# Fitting an antibody to the helices and loops of a thioredoxin

How does an antibody grip a surface where greasy side chains sit among charged ones? This site on a thiol-disulfide isomerase/thioredoxin from Actinomycetes offers methionine, proline, isoleucine and leucine alongside arginine, lysine and acidic residues. Covering the nonpolar groups is generally favorable, but any polar group that loses its water in the process needs a new partner.

The binder is an antibody Fv with a heavy chain (HC) and a light chain (LC). All structures and binding effects here are computed predictions, and none is an experimental finding.

Target sequence: MSDTLVLTAADLGGPLGERATLVQFSTAFCQPCRAARRVLGEVGAMLDGVEYVEIDAESHLDLVRRLDVLRTPTVLVLDAEGRVATRADGPPTKPAVIAALGTVL

Starting Fv: VH: QVQLQESGPGLVKPSQTLSLTCSFSGFSLSTSSSGVGWIRQPSGKGLEWLAHILWSGTKAYNPSLKSRLTISKDTSKNQVSLKITSVTAADTAVYFCAHSKSPNFASAYWGQGTLVTVSS VL: DIQMTQSTSSLSASVGDRVTITCRASQSVDNLLNWYQQKPGKAVKLLIYYASKLQSGVPSRFSGSGSGTDYTLTISSLQQEDFATYFCQQSYNVPFTFGQGTKLEIK

Computed backbone of the complex, before any changes:
């Protein structure tokens, strides 16, 4: 249980989703982040209580190091308490995001 | 064995609130991987998805109807309810509830349906 | 909204025939595509989910295929009990829309 990473509202720069939070780490010059943003935004809009949060990796270096974010996009699925349930390195497909949300929703 | 049964008022007057209940057995909405959805079918027409509620309480709504829909669950009674406010003749349909076993929203097991008529 | 089109509204076939029903989405649905069977007076049955996965308890004569925008349901050897209406549904984005249905009539 000490291995579970937890993100707070302070880490996100805003509130956690009531049911889950979808987090993308991105940079200003990241073409595949555009596709991830669209997928994650659509999923968040489909489900009440699911928030989408995008974090600029270049301005959040302490968080990036703590989570070992090595490339963008990196996508996390957080449960209602901010625990990292699932991680994808690279842009996920919508079916993959929905499957990951099944573990926390 | 999964079973679902819809119950509703049969007849509702325009502008009133339609309340539907789905009673089920063979699964629980207190455990992961379970959800219940509502689908309706007007006479001689196609199927229309309305809403889903998951074991966690997470909800999804048809966006064109979202302002009129409320889905809720009562885990202790194995029931899911749907309310539709401000009904019109367009809400006349057979209403189905259905169980999904995963987050993909595929409706694996359906009830027999209950007819609701909105009289004018 | 994603429009789901089943180009054939009704179809006649004999017991033993191979039957194919098609479904086209107005945009890619990334295999988030389900097939259902509806008979008068009976509960609707899920046959296929995620484009090609067979639901538990469904006979193996049913199969699904396709990708992107184009999907098919196939019944390899039609049985008497397969007289029904068949619907596709996408679960890619809300609202989770259905095709208008294909009625299969058995001679």
């Amino acid at each position: 249980m000490s291995d579970t990473l937890v993100l707070t509202a302070a880490d996100l720069g805003g509130p956690l989703g009531e049911r889950a939070t979808l987090v993308q780490f991105s940079t200003a010059f990241c073409q595949p982040c555009r596709a991830a943003r669209r997928v994650l935004g659509e999923v968040g809009a489909m489900l009440d209580g699911v928030e989408y949060v995008e974090i600029d990796a270049e301005s959040h270096l302490d968080l990036v190091r703590r989570l070992d974010v090595l490339r963008t996009p990196t996508v996390l699925v957080l449960d209602a308490e901010g625990r990292v349930a699932t991680r994808a390195d690279g842009p996920p497909t919508k079916p993959a995001v929905i499957a990951a949300l099944g573990t926390v929703l | 064995q999964v079973q679902l049964q819809e119950s509703g008022p049969g007849l509702v007057k325009p502008s009133q609130t339609l309340s539907l209940t789905c009673s089920f057995s063979g699964f629980s909405l207190s455990t992961s991987s379970s959800g219940v959805g509502w689908i309706r079918q007007p006479s001689g027409k196609g199927l229309e998805w309305l809403a889903h509620i998951l074991w966690s309480g997470t909800k999804a709504y048809n966006p064109s109807l979202k302002s009129r829909l409320t889905i809720s669950k009562d885990t202790s009674k194995n029931q899911v309810s749907l309310k539709i406010t401000s009904v019109t003749a367009a809400d006349t349909a057979v209403y189905f509830c259905a169980h999904s076993k995963s987050p993909n929203f595929a409706s694996a097991y359906w009830g027999q349906g209950t007819l609701v008529t909105v009289s004018s | 909204d994603i429009q789901m089109t089943q180009s054939t509204s009704s179809l006649s076939a004999s017991v033993g025939d191979r039957v194919t029903i098609t479904c086209r989405a107005s945009q890619s649905v990334d295999n988030l595509l389900n097939w259902y069977q509806q008979k008068p007076g009976k509960a609707v049955k899920l046959l296929i989910y995620y484009a090609s996965k067979l639901q538990s308890g469904v006979p193996s004569r049913f199969s699904g295929s396709g990708s992107g925008t184009d999907y098919t349901l196939t019944i390899s050897s039609l049985q008497q009990e397969d007289f029904a209406t068949y619907f596709c549904q996408q679960s890619y984005n809300v609202p989770f829309t259905f095709g208008q249905g294909t009625k299969l009539e058995i001679k």

Numbering runs sequentially along each chain and follows no antibody scheme. Binder residues carry an HC or LC label.

At the start, the CDR-H2 loop gathers around target Leu105 and reaches Arg19, Leu47 and Asp48, while CDR-H3 meets target Ile98, Ala99 and Leu47. The light chain covers target Met46, Lys94 and Pro95. Each mutant is built from the best design so far, the incumbent, and compared with it.

## The heavy-chain loops and the Pro95 patch

The HC T58Y change seems to hurt predicted binding badly. HC Thr58, in CDR-H2, rests against target Leu47 and Leu105, whereas the tyrosine mutant cannot be placed on the target with confidence. A plausible reading is that the ring needs more room than this spot offers. The starting design remains the incumbent.

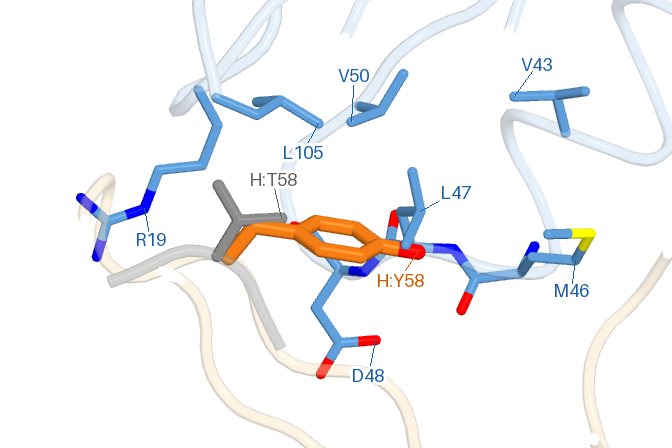
HC T58Y laid onto the earlier design's pose, with the old side chain gray, the new one orange, and target residues including Arg19, Leu47, Asp48 and Leu105 blue. Dashes in these pictures mark polar contacts in a single prediction; the discussion ignores those that don't recur across predictions.

Note on HC P103I: predicted binding goes up. The proline in CDR-H3 touches target Ile98 and Ala99, while isoleucine keeps Ile98 and reaches Gly102, one helical turn along. Glycine has no side chain and can leave a hollow on a helix, which a branched hydrocarbon may fill well. This mutant becomes the incumbent.

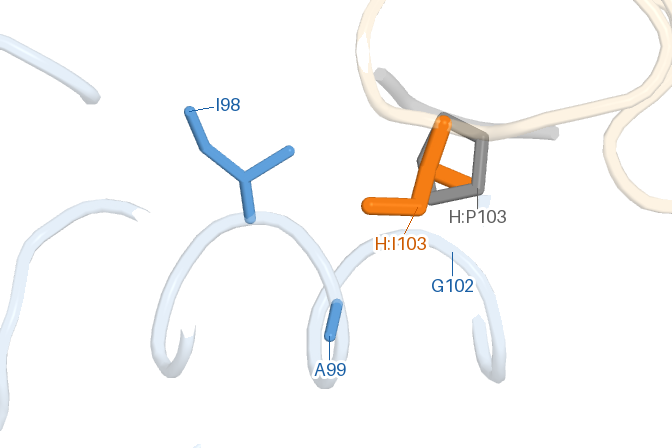
HC P103I beside target Ile98, Ala99 and Gly102.

Computed for LC D30W: much weaker binding to the target. LC Asp30, in CDR-L1, lies against target Pro95. Tryptophan often stacks well on proline, but here no reliable bound arrangement emerges. Either the added bulk or the lost charge could be responsible, and the aspartate stays.

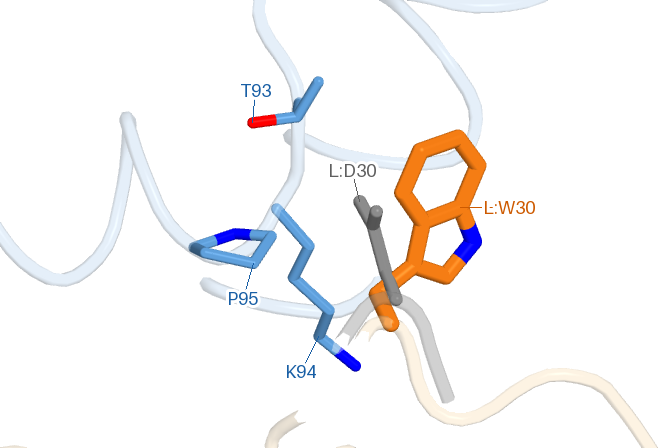
LC D30W with target Thr93, Lys94 and Pro95.

Under HC T58A, the predicted affinity of this binder moves upward. In the incumbent, HC Thr58 contacts target Arg19 and Leu47, and alanine keeps only Arg19. The threonine makes no hydrogen bond to the target, so trimming it may relieve crowding or spare a hydroxyl the cost of leaving water. The mutation is carried forward alongside HC P103I.

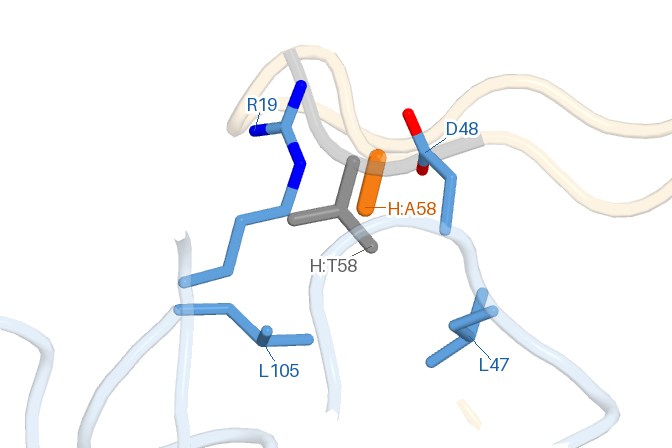
HC T58A among target Arg19, Leu47, Asp48 and Leu105.

## CDR-H1 and CDR-L2

The HC S33G change seems to help, according to the prediction. Neither serine nor glycine at this CDR-H1 position holds a steady contact with the target, and elsewhere LC Leu32 stops touching target Lys94. The contacts do not explain the gain, though glycine might let the loop adopt a more comfortable backbone shape. HC Gly33 joins the incumbent.

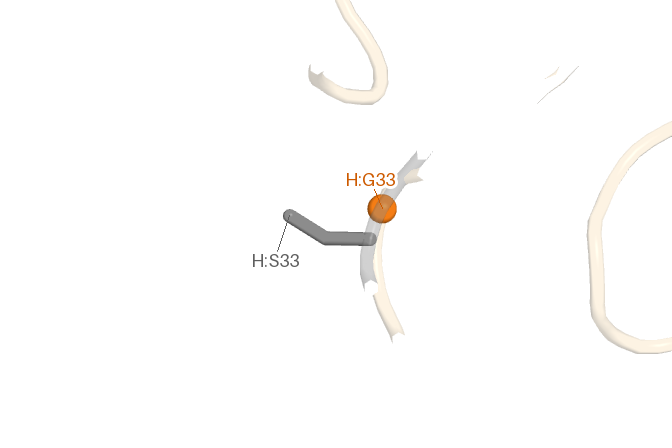
HC S33G, with no target residue near enough to be drawn.

Note on LC Y50F: modelled binding stays about where it is. Both rings sit against target Pro95 from CDR-L2, which suggests that the ring supplies the contact and the hydroxyl adds little. The mutant also loses the contact between HC Ile103 and target Gly102. With no clear gain, the incumbent keeps its tyrosine.

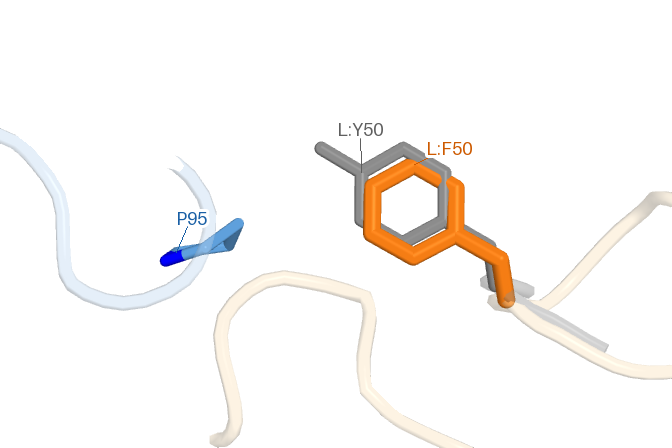
LC Y50F next to target Pro95.

## The heavy chain from Arg19 to Gly102

Computed for HC A58S: far weaker binding. Where alanine simply leans on target Arg19, serine forms hydrogen bonds to Arg19 and to the backbone of target Asp48. Its neighbors change too: HC Leu54 leaves target Leu47, HC Gly57 loses its backbone hydrogen bond to Arg19, and HC Lys59 no longer sits near that arginine's like charge.

Satisfying the new hydroxyl may pull the loop out of a better arrangement. Alanine stays, and its advantage over both serine and threonine suggests that this position prefers a small side chain with no polar group.

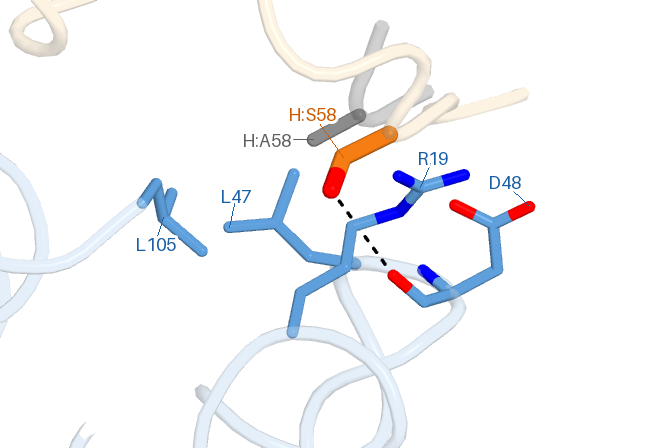
HC A58S with target Arg19, Leu47, Asp48 and Leu105.

Under HC A60Y, the expected affinity moves sharply downward. HC Ala60 only grazes target Met46 and Leu47, so a larger residue might look like a way to cover them. Yet the tyrosine mutant has no dependable placement on the target. The gap is perhaps much smaller than an aromatic ring, and alanine is retained.

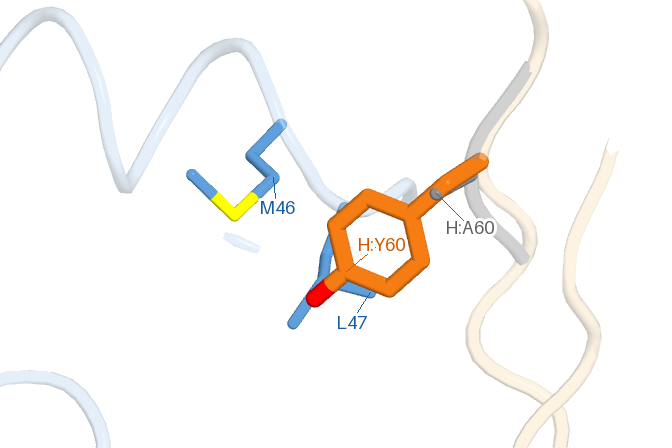
HC A60Y laid onto the earlier design's pose, near target Met46 and Leu47.

The HC I103L change seems to hurt in the model. Leucine still meets target Ile98 but gives up Gly102. Elsewhere, LC Asp30 comes off target Pro95, and HC Lys59 is no longer close to target Arg19. Since leucine and isoleucine are isomers, the difference probably lies in shape, with isoleucine branching closer to the backbone. The incumbent is unchanged.

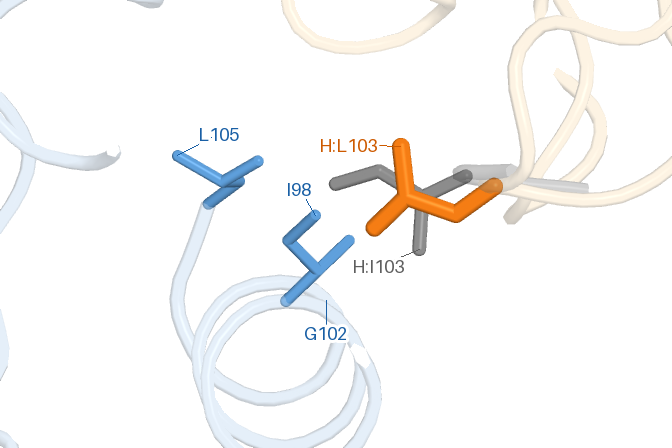
HC I103L alongside target Ile98, Gly102 and Leu105.

Note on HC G57Q: predicted binding goes down steeply. The backbone hydrogen bond to target Arg19 survives, but the surrounding packing is rearranged. HC Leu54, Trp55 and Ala58 lose their respective contacts with target Leu47, Gly102 and Arg19. In exchange, HC Trp55 bonds to the backbone of target Leu105, and HC Ile103 picks up target Leu101 and Leu105. Glycine, which is kept, may permit a turn in CDR-H2 that glutamine strains.

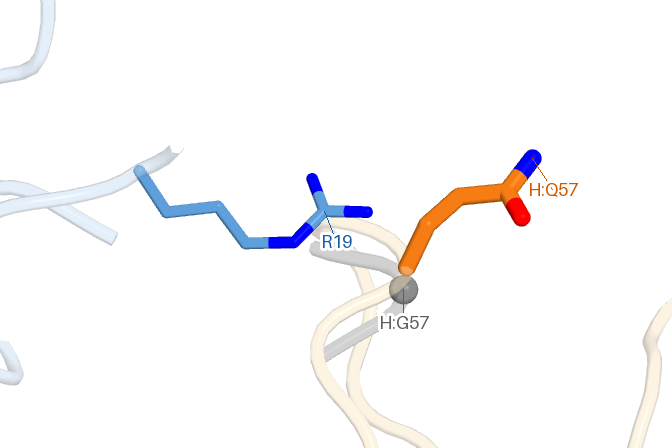
HC G57Q beside target Arg19.

## Around Met46, Leu47 and Leu105

Computed for LC F96V: a large loss of binding. LC Phe96, in CDR-L3, presses against target Met46, while valine makes no lasting target contact. Other contacts shift as well: HC Lys59 loses a backbone hydrogen bond to target Asp48, and HC Ile103 trades target Gly102 for Leu105. Even a salt bridge gained between HC Lys66 and Asp48 does not compensate. Valine is probably too short to reach the methionine, so the ring stays.

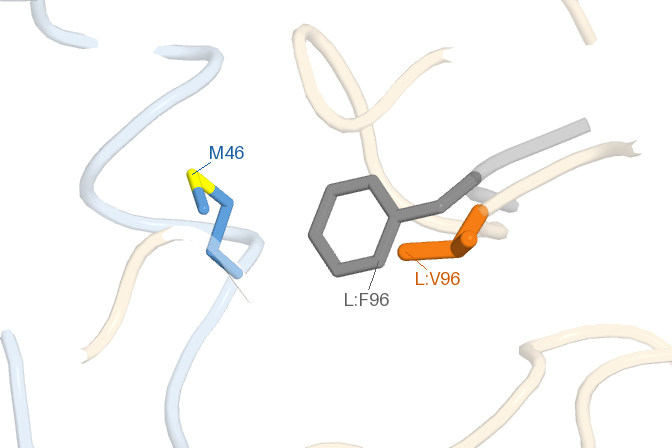
LC F96V with target Met46.

Under HC L54W, the modelled affinity falls a long way. HC Leu54 nestles against target Leu47 in the incumbent, a simple pairing of two aliphatic side chains. With tryptophan, the model finds no convincing complex. Both residues are hydrophobic, so the size and rigidity of the indole are the likelier problem, and leucine remains.

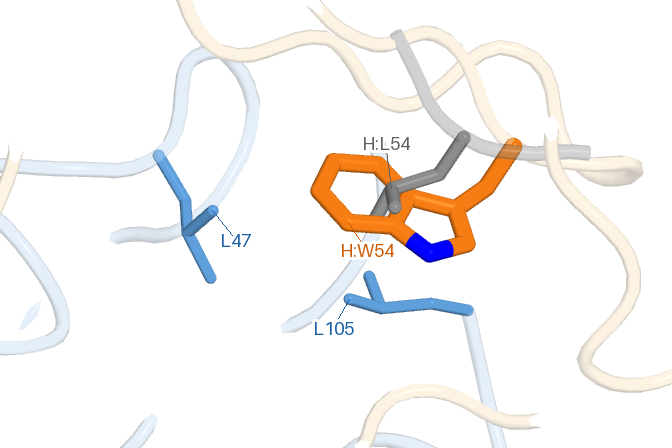
HC L54W near target Leu47 and Leu105.

The HC S56V change seems to weaken predicted binding. Like serine, valine makes a backbone hydrogen bond to target Arg19 and touches Leu105. The differences appear elsewhere, as HC Trp55 loses target Gly102, LC Val94 loses target Met46, and HC Lys59 parts from Arg19. The branched side chain may nudge the Fv out of position while preserving its own contacts. The mutation is dropped.

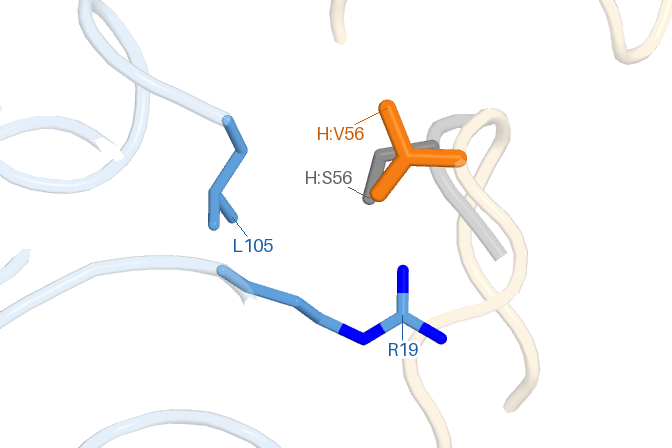
HC S56V with target Arg19 and Leu105.

## CDR-L3 at Lys94 and Met46

Note on LC Y92E: computed binding goes far down. LC Tyr92 holds target Lys94 through both packing and a backbone hydrogen bond. Glutamate could in principle pair with the lysine's charge, but the mutant's position on the target is uncertain. It may miss the broad ring that lies along the lysine, and nearby target Glu42 could repel it. Tyrosine keeps its place.

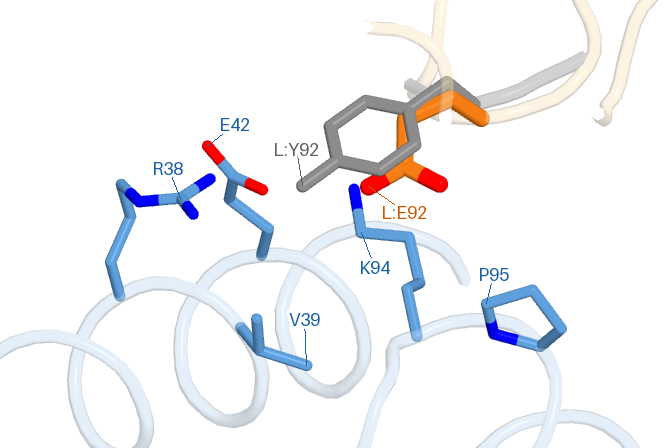
LC Y92E laid onto the earlier design's pose, with target Arg38, Val39, Glu42, Lys94 and Pro95.

Computed for LC F96M: much weaker binding to the target. Methionine only brushes target Met46, where phenylalanine makes a steady contact. Meanwhile, HC Ile103 shifts from target Gly102 to Leu105, and LC Leu32 gains target Lys94. Together with the valine mutant, this suggests that being hydrophobic is not enough here. A flat aromatic face is a good partner for methionine's sulfur, and the incumbent retains it.

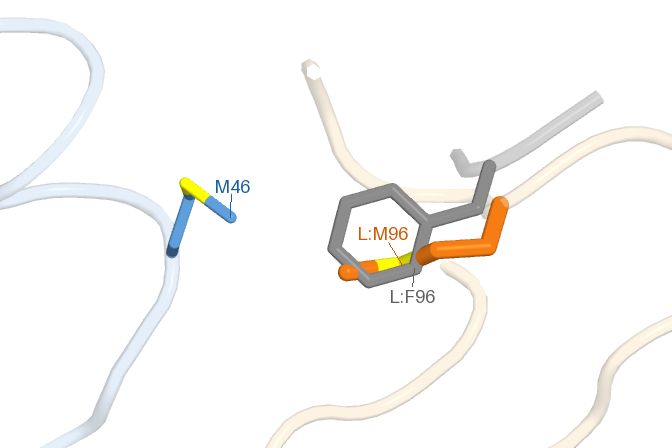
LC F96M next to target Met46.

## Loops along the target's C-terminal stretch

Under HC S56G, the predicted affinity drops sharply. Serine contacts target Leu105 and bonds to Arg19 through its backbone, but the glycine mutant yields no trustworthy bound structure. Removing the side chain may both cost packing and loosen the loop. Since valine also fares worse, a small, unbranched side chain appears to fit best, and serine stays.

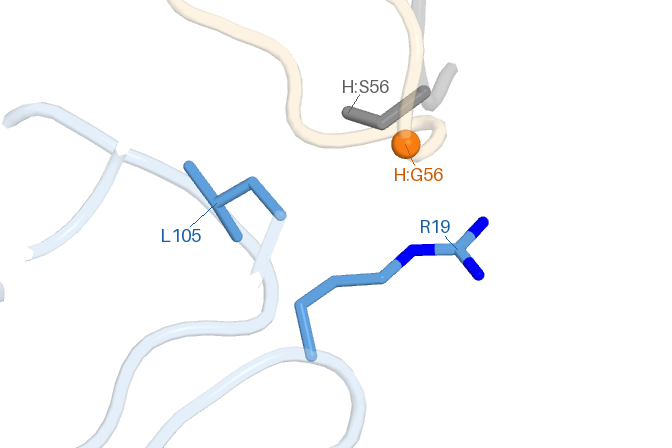
HC S56G beside target Arg19 and Leu105.

The HC I103V change seems to hurt modelled binding severely. One carbon smaller than isoleucine, valine keeps target Ile98 but no longer reaches Gly102. In CDR-H2, HC Leu54 loses target Leu47 and HC Ala58 loses target Arg19, although framework residue HC Lys66 gains a salt bridge to target Asp48.

The Gly102 contact is unlikely to be the whole explanation, because LC Y50F loses it at little predicted cost. Isoleucine, which is kept, may also help set how the rest of the Fv sits.

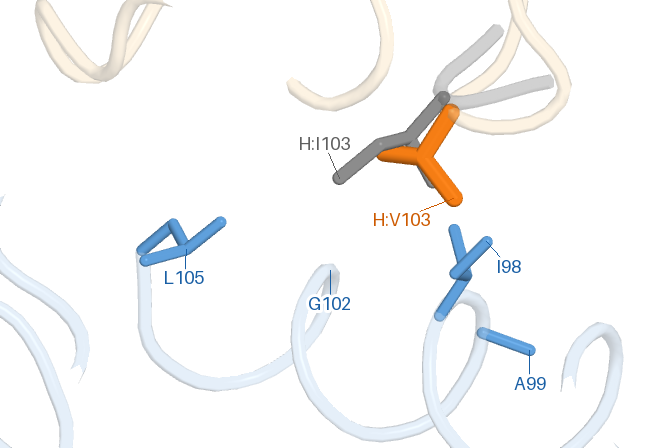
HC I103V with target Ile98, Ala99, Gly102 and Leu105.

Note on LC L32N: expected binding goes down by a wide margin. LC Leu32 rests on target Pro95, whereas the asparagine touches target Gln31, with the Fv docked in a different orientation. Putting a polar amide into the nonpolar cover over Pro95 may destabilize the original arrangement. The incumbent stands.

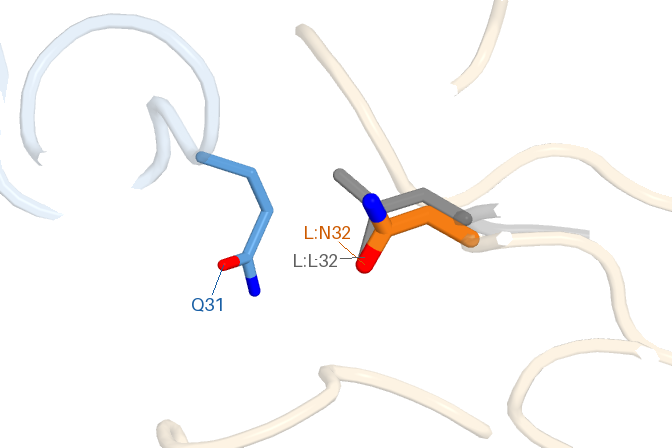
LC L32N with target Gln31, the old binder laid onto the new pose.

## The assembled interface

The best design overall carries HC P103I, HC T58A and HC S33G, with the light chain unchanged. It is predicted to bind far better than the starting Fv, and its interface is modelled with confidence.

Final Fv: VH: QVQLQESGPGLVKPSQTLSLTCSFSGFSLSTSGSGVGWIRQPSGKGLEWLAHILWSGAKAYNPSLKSRLTISKDTSKNQVSLKITSVTAADTAVYFCAHSKSINFASAYWGQGTLVTVSS VL: DIQMTQSTSSLSASVGDRVTITCRASQSVDNLLNWYQQKPGKAVKLLIYYASKLQSGVPSRFSGSGSGTDYTLTISSLQQEDFATYFCQQSYNVPFTFGQGTKLEIK

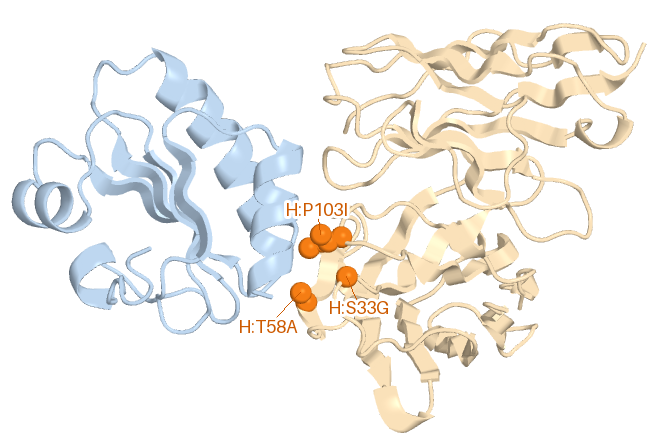
The whole final complex, with the target pale blue, the binder pale orange, and the mutations HC S33G, T58A and P103I marked as orange spheres.

## What this target wants from a binder

Around target Arg19, Leu47, Asp48 and Leu105, the predictions favor a compact CDR-H2 that makes its hydrogen bonds through the backbone. HC Ser56 and Gly57 bond to Arg19, and HC Lys59 bonds to Asp48, with a small, nonpolar HC Ala58 between them. HC Leu54 supplies a medium-sized aliphatic partner for Leu47, and HC Trp55, which no mutant tests, covers target Gly102 and Leu105.

On the helix bearing target Ile98 and Gly102, they favor isoleucine at HC 103 over proline, leucine or valine. They also prefer glycine to serine at HC 33, without any steady target contact.

In the light chain, the favored partners are aromatic LC Phe96 for target Met46 and aromatic LC Tyr92 for target Lys94. Target Pro95 is covered by LC Asp30, nonpolar LC Leu32 and a ring at LC 50, where tyrosine and phenylalanine do about equally well.

The predictions argue against large aromatics at HC 54, 58 and 60 or LC 30, and against swapping LC Leu32 or Tyr92 for a smaller polar side chain. They also discourage enlarging HC Gly57 or changing the size of HC Ser56. At this site, an extra hydrogen bond or salt bridge is not expected to pay for disturbing the packing around it.